Designing a minibinder against a Jeotgalibacillus dehydratase

The site on 4a-hydroxytetrahydrobiopterin dehydratase from Jeotgalibacillus poses a mixed chemical problem. Aromatic and aliphatic side chains lie among charges and backbone groups, so a binder has to cover nonpolar surface while giving the neighbouring polar atoms partners in place of water.

Target sequence: MMKLSNEQIEERLSTLINWEINEKGEIEKEFIFDSYLSGIDFSGKVGNEAENKAHHPEITIQFKKVIIRSKTHDSDGLTEKDFSLAHAVERLYDY

Starting binder, 77 residues: QPDDGITVRPLVPADRLRAVREGRLADEPVEVTLEATARGRVFFRTVRVPGNAETFEENIREEARAFRAEVRRELRR

Backbone model:
């Protein structure tokens, strides 16, 4: 598993809406919902994607908000797996 | 996000997303293509959204809400 360079990370971020790098080096995005239960349903779908990809994000469920954070611990950084997951998560979010 | 069997997602060119994220556009409009799927059908609408990083996604959600209503009307025909 290859850790991405800073330049590669910026290239990947440019294909995603509102994903950022947090202070722990994770890619992170906050998703907004019209109801609490919509956020729960979304989180379950993200969990299914994580299982299918064998790559698991941190999922924080708040009131009408879900925060997704991803990093590749084995690589001590960000890899293609993190961005593959982020794109799958974006496809699950209903604007 | 109404539970009406319609899913809407935005499609934005990567160079435009980068420009928005980097704050290079101020309020310059960015063309966003909205893709709606419902009952195996696909609908598209291009909208113009200010390139302001802080409001970009919120404005897309507003446009998606309007587009969803339009698709809903089309599905009733």
């Amino acid at each position: 598993m290859m850790k991405l360079s800073n330049e590669q990370i910026e290239e990947r971020l440019s294909t995603l809406i509102n994903w950022e790098i947090n202070e722990k080096g994770e890619i992170e995005k906050e998703f907004i919902f019209d109801s609490y239960l919509s956020g729960i349903d979304f989180s379950g779908k993200v969990g299914n994607e994580a299982e299918n990809k064998a790559h698991h994000p941190e999922i924080t469920i708040q009131f009408k908000k879900v925060i997704i954070r991803s990093k590749t611990h084995d690589s001590d950084g960000l890899t293609e797996k993190d961005f593959s997951l982020a794109h799958a998560v974006e496809r699950l979010y209903d604007y | 996000q109404p539970d009406d069997g319609i899913t809407v997602r935005p499609l934005v060119p990567a160079d435009r997303l980068r420009a928005v994220r980097e704050g290079r556009l101020a309020d310059e409009p960015v063309e966003v293509t909205l893709e709606a799927t419902a009952r195996g059908r696909v609908f598209f609408r291009t909208v113009r959204v200010p390139g302001n990083a802080e409001t970009f996604e919120e404005n897309i959600r507003e446009e998606a809400r309007a587009f969803r209503a339009e698709v809903r009307r089309e599905l009733r025909r």

The starting binder's N-terminus, first strand and second helix met the target around Asp94 and Tyr95, while its first helix lay by target Ser14 to Ile17. Each step mutated the parent, meaning the best design so far. Every structure was computed, and every effect was judged by comparing predicted interfaces rather than by measurement.

1. Mutating binder Glu57 to Leu made predicted affinity far lower. This glutamate in the second helix had formed a salt bridge with target Lys29 and hydrogen bonds to Asn18 and Tyr95. Leucine can supply neither interaction, which probably explains why the variant could not be placed reliably.

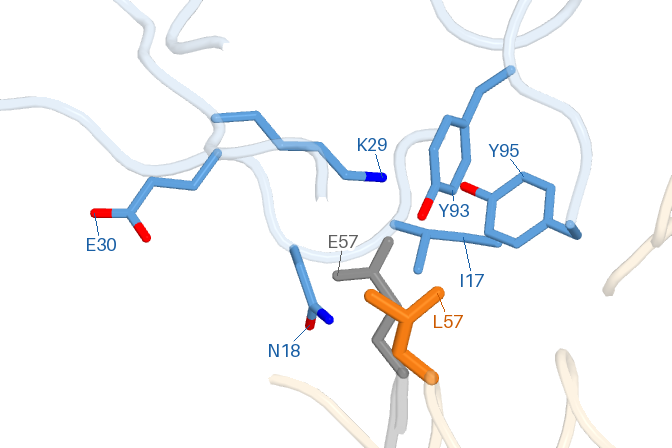
Glu57 to Leu near target Asn18, Lys29 and Tyr95, with the old side chain gray, the new one orange and target residues blue. The close-ups each come from a single predicted structure, whose polar contacts are dashed; only those that persist from model to model count as bonds in the text.

2. With Arg21 to Asn, in the first helix, the binder came out ahead in the prediction. Arginine had paired with target Glu10, whereas asparagine lay against Ser14 and hydrogen-bonded to the backbone of Ser14 and Leu16. The short amide seemed to suit this stretch of main chain, and the variant became the parent.

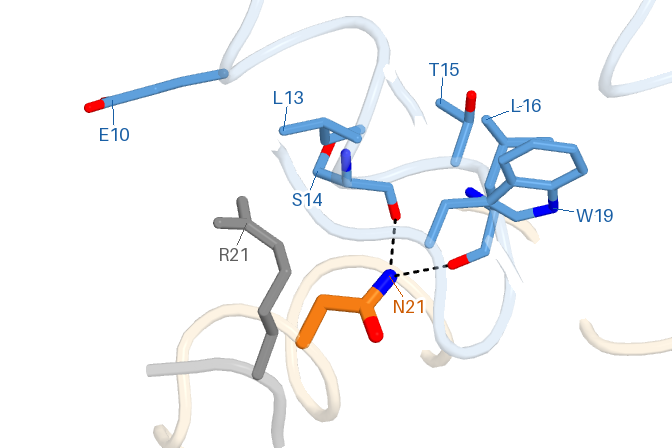
Arg21 to Asn beside target Glu10, Ser14 and Leu16.

3. Gln1 to Arg left the binder far behind in the prediction. The N-terminal glutamine had hydrogen-bonded to target Tyr93 and the backbone of Ile32, Asp34 and Asp94, while resting against Phe33 and Tyr95. Arginine kept only a salt bridge to Asp94, apparently a poor exchange in this parent.

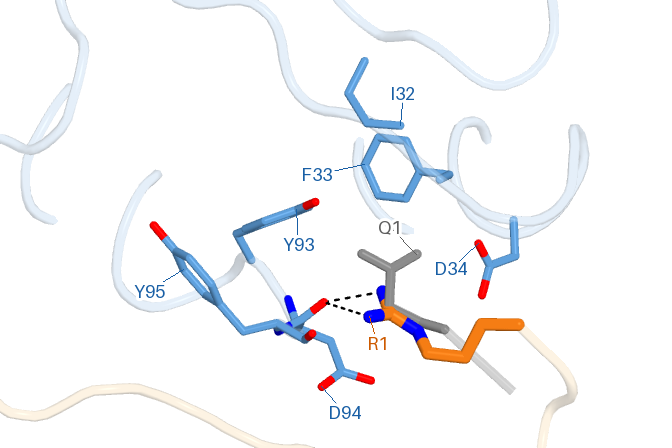
Gln1 to Arg among target Ile32, Phe33, Asp34 and Asp94.

4. Predicted affinity was much lower after Ile6 to Arg. Either side chain in this loop only grazed target Asp94, but binder Gln1 lost its contacts with Ile32 and Phe33 and its main-chain bond to Asp34. The harm may therefore have been indirect, through a shifted N-terminus.

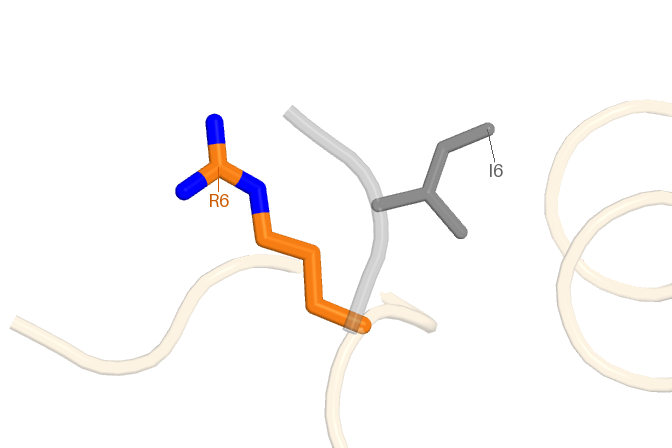
Ile6 to Arg, with no target residue close enough to be drawn.

5. Val8 to Leu and Pro10 to Leu, made together in the first strand, came out far behind in the prediction. Val8 had made backbone hydrogen bonds to target Asp94 and Tyr95, and both binder residues had rested on Tyr95. No dependable binding geometry emerged, and this step could not separate the two mutations.

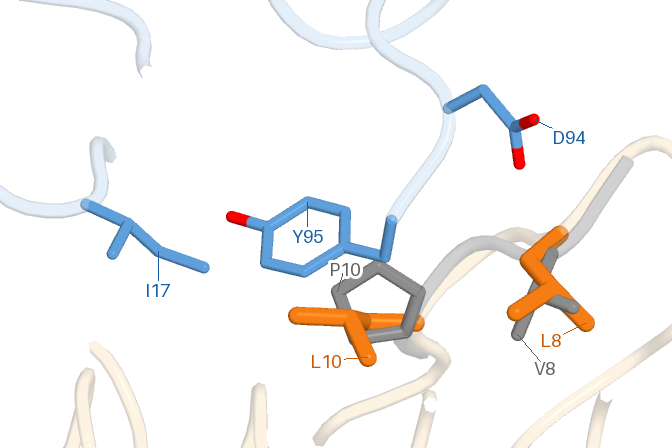
Val8 to Leu and Pro10 to Leu, overlaid on the parent's pose near target Asp94 and Tyr95.

6. Changing Asn21 to Gly gave a far lower predicted affinity. Glycine has no side chain to bond with the backbone of target Ser14 and Leu16, and it also tends to loosen helices. Either could explain why the binder's placement became uncertain.

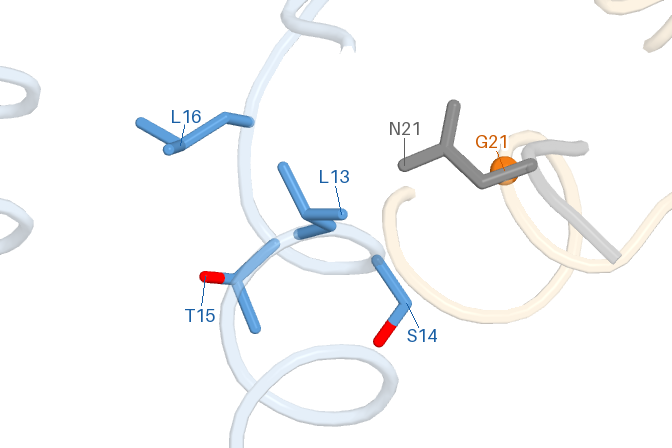
Asn21 to Gly beside target Ser14 and Leu16.

7. Predicted affinity was higher when Arg9 to Gln was combined with Pro10 to Leu. Arg9 had scarcely reached the target, but glutamine hydrogen-bonded to the backbone of Arg91. Leu10 lay on target Tyr95 as proline had, and binder Gln1 gained a main-chain bond to Ser38. Both mutations were carried forward, with the credit shared. That Leu10 was tolerated here cast suspicion on Leu8 in step 5.

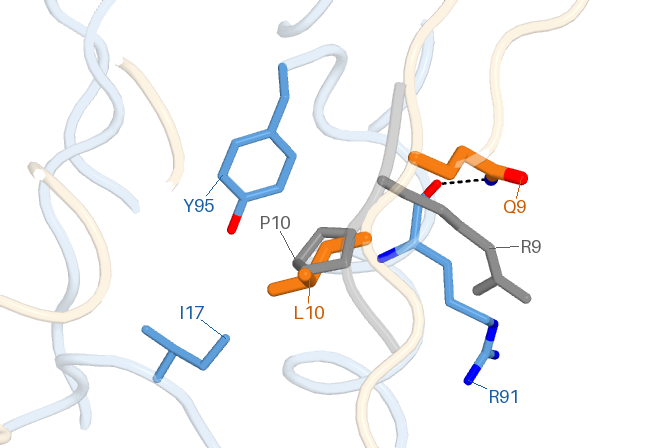
Arg9 to Gln and Pro10 to Leu near target Arg91 and Tyr95.

8. Gln9 to Val came out behind in the prediction. Valine suits strands, but its side chain cannot hydrogen-bond, and it only brushed target Arg91. This suggested that the glutamine's bond to the backbone there was useful.

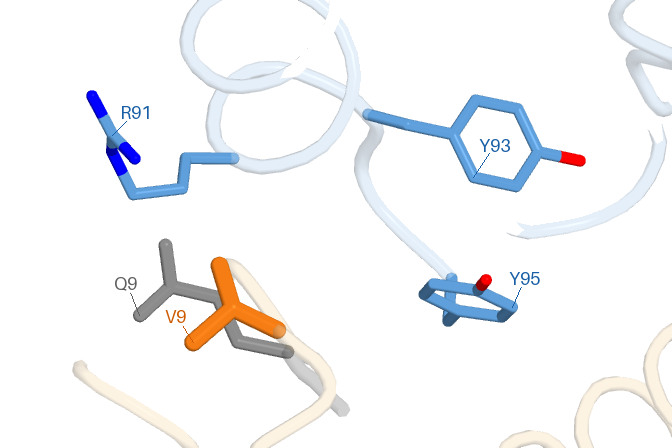
Gln9 to Val beside target Arg91.

9. Pro2 to Met together with Leu17 to Glu made predicted affinity much lower. Position 2 had little target contact before or after. In the first helix, Leu17 had covered target Thr15, Leu16 and Ile17, whereas glutamate kept only Ile17. Binder Glu57 also stopped packing against Tyr95 and came near the like charge of target Glu90. A charge on a largely nonpolar patch was the likelier cause, though it was not tested alone.

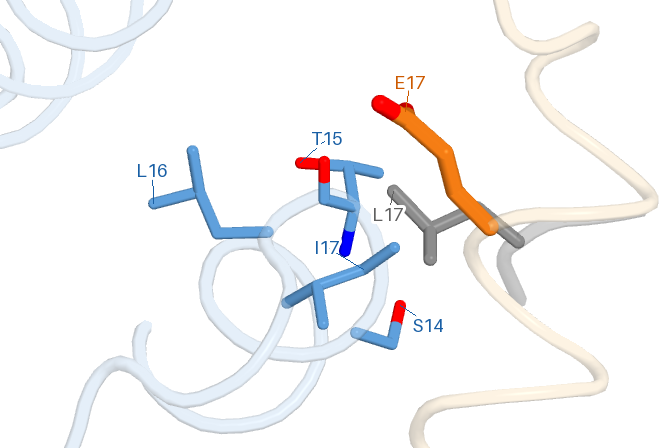
Leu17 to Glu against target Thr15, Leu16 and Ile17.

10. The Asn21 to Met variant finished far behind in the prediction. Methionine is longer and lacks the amide that had bonded to the backbone of target Ser14 and Leu16, and no trustworthy complex was found. Since methionine favors helices, the loss pointed to the missing polar group more than to helix stability.

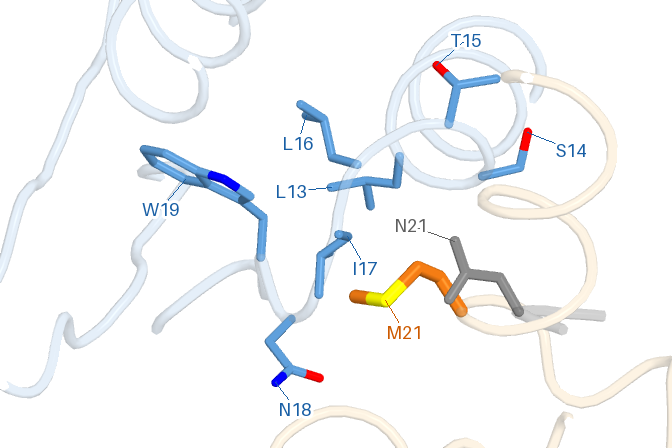
Asn21 to Met, overlaid on the parent's pose near target Ser14 and Leu16.

11. Introducing Leu10 to Phe and Leu17 to Tyr gave a far lower predicted affinity. The leucines had fitted against target Tyr95 and the Thr15 to Ile17 stretch, respectively. The aromatic variant had no well-defined position on the target, perhaps because one or both rings were too bulky.

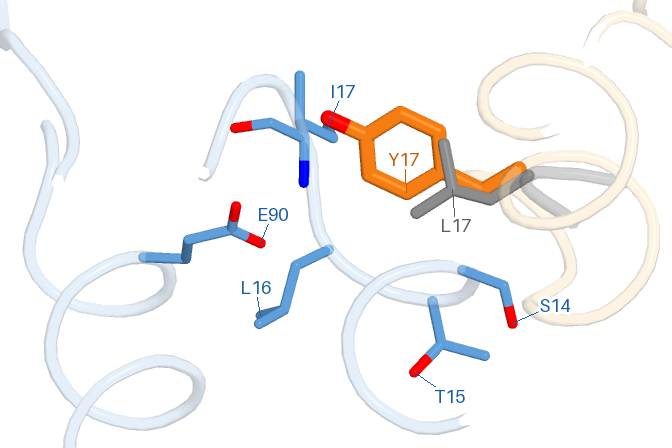
Leu17 to Tyr, overlaid on the parent's pose near target Thr15, Leu16 and Ile17.

12. Asn21 to Leu with Glu57 to Leu put the binder far behind in the prediction. The pair removed the polar groups that had engaged the target's Ser14 and Leu16 backbone and its Asn18, Lys29 and Tyr95, and the docking became unreliable. Leu57 alone had been very costly in step 1, so little could be learned about Leu21.

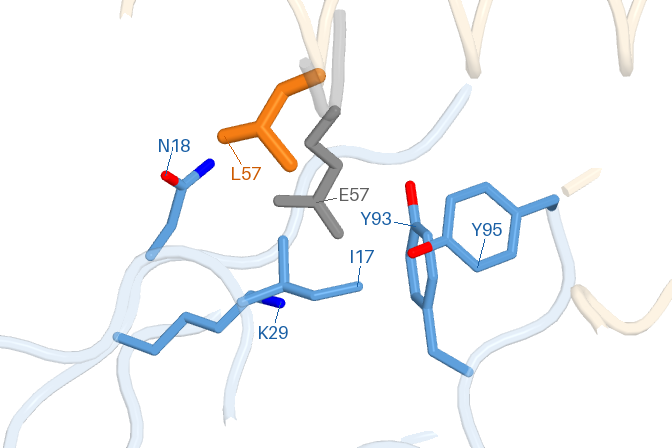
Glu57 to Leu, overlaid on the parent's pose near target Asn18, Lys29 and Tyr95.

13. After Glu22 to Ser, predicted affinity was higher, and the variant became the parent. Glutamate in the first helix had only skimmed target Ser14, and serine made no lasting contact, so direct contacts did not explain the gain. The binder may have settled differently: its Ala14 and Arg18 now met target Thr15, and its Phe56 met Ile17, although Leu17 left target Leu16 and Arg18 lost a hydrogen bond to Ser14.

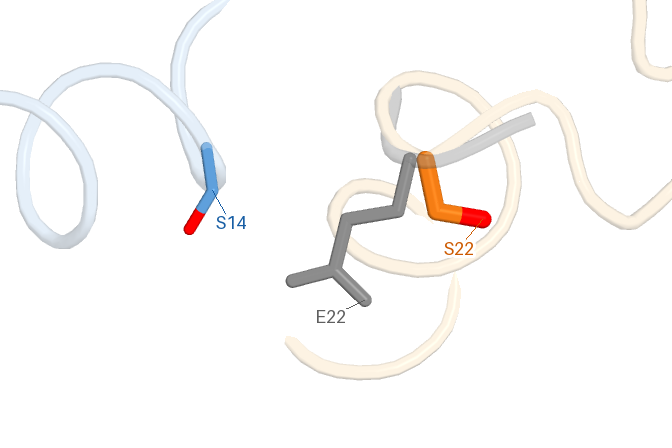
Glu22 to Ser near target Ser14.

14. Val8 to Asp combined with Arg18 to Pro came out far behind in the prediction. Val8 had lain along target Asp94 and Tyr95, and Arg18 had formed a salt bridge with Glu11. The variant could not be positioned with confidence. Aspartate could be repelled by Asp94, and proline could distort the first helix, so either might have been responsible.

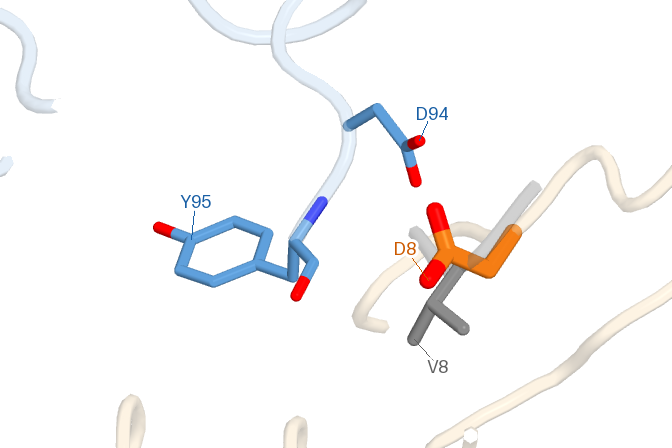
Val8 to Asp, overlaid on the parent's pose near target Asp94 and Tyr95.

15. Arg18 to Lys left predicted affinity essentially unchanged. Lysine preserved the salt bridge to target Glu11, the backbone bond to Ser14 and the packing against Ser14 and Thr15. Either long, positive side chain appeared to serve, and the parent kept arginine.

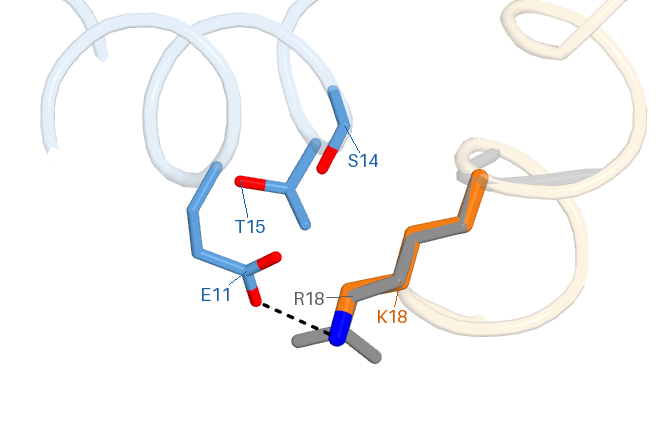
Arg18 to Lys beside target Glu11, Ser14 and Thr15.

16. Gln1 to Arg, made this time in the current parent, came out about level in the prediction and was not adopted. The glutamine's network around target Ile32 to Asp34 and Tyr93 to Tyr95 disappeared, and arginine found no stable partner. The contacts did not explain the contrast with step 3, though the improved interface may have depended less on its N-terminus.

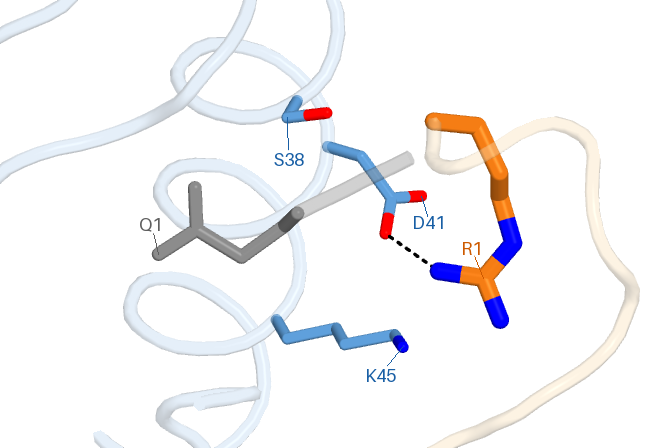
Gln1 to Arg, with the earlier binder overlaid on the new pose near target Ser38, Asp41 and Lys45.

The best design was the parent from step 13, carrying Arg9 to Gln, Pro10 to Leu, Arg21 to Asn and Glu22 to Ser. It came out far ahead of the start in the prediction, with a confidently modelled interface. Whether it really binds is unknown.

Final binder: QPDDGITVQLLVPADRLRAVNSGRLADEPVEVTLEATARGRVFFRTVRVPGNAETFEENIREEARAFRAEVRRELRR

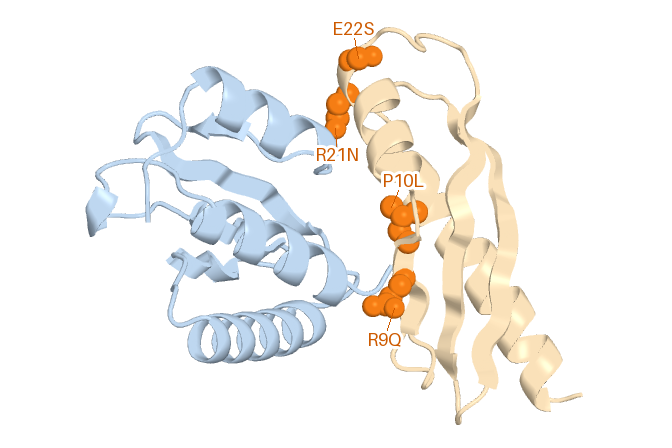
The final complex, with the target pale blue, the binder pale orange and the side chains that differ from the start as orange spheres.

For this target, the predictions favor a binder that surrounds Tyr95 and places polar groups precisely around it. Binder Val8, Leu10, Ile60, Arg61 and Ala64 cover that tyrosine, while Val8 also pairs with the target backbone and Arg68 with target Asp94. Binder Leu17 and Phe56 provide nonpolar cover for target Ile17. Position 57 favors glutamate, facing target Asn18, Lys29 and Tyr95, and position 18 accepts arginine or lysine opposite Glu11. Amides that reach the target backbone are favored, as asparagine at 21 and glutamine at 9. Serine is preferred to glutamate at 22, and the value of Gln1 depends on the rest of the design.

The predictions argue against nonpolar replacements at 9, 21 and 57, glycine at 21 and arginine at 6. Less certainly, because these were only tried in pairs, they also disfavor leucine or aspartate at 8, aromatic rings at 10 and 17, an acid at 17 and proline at 18.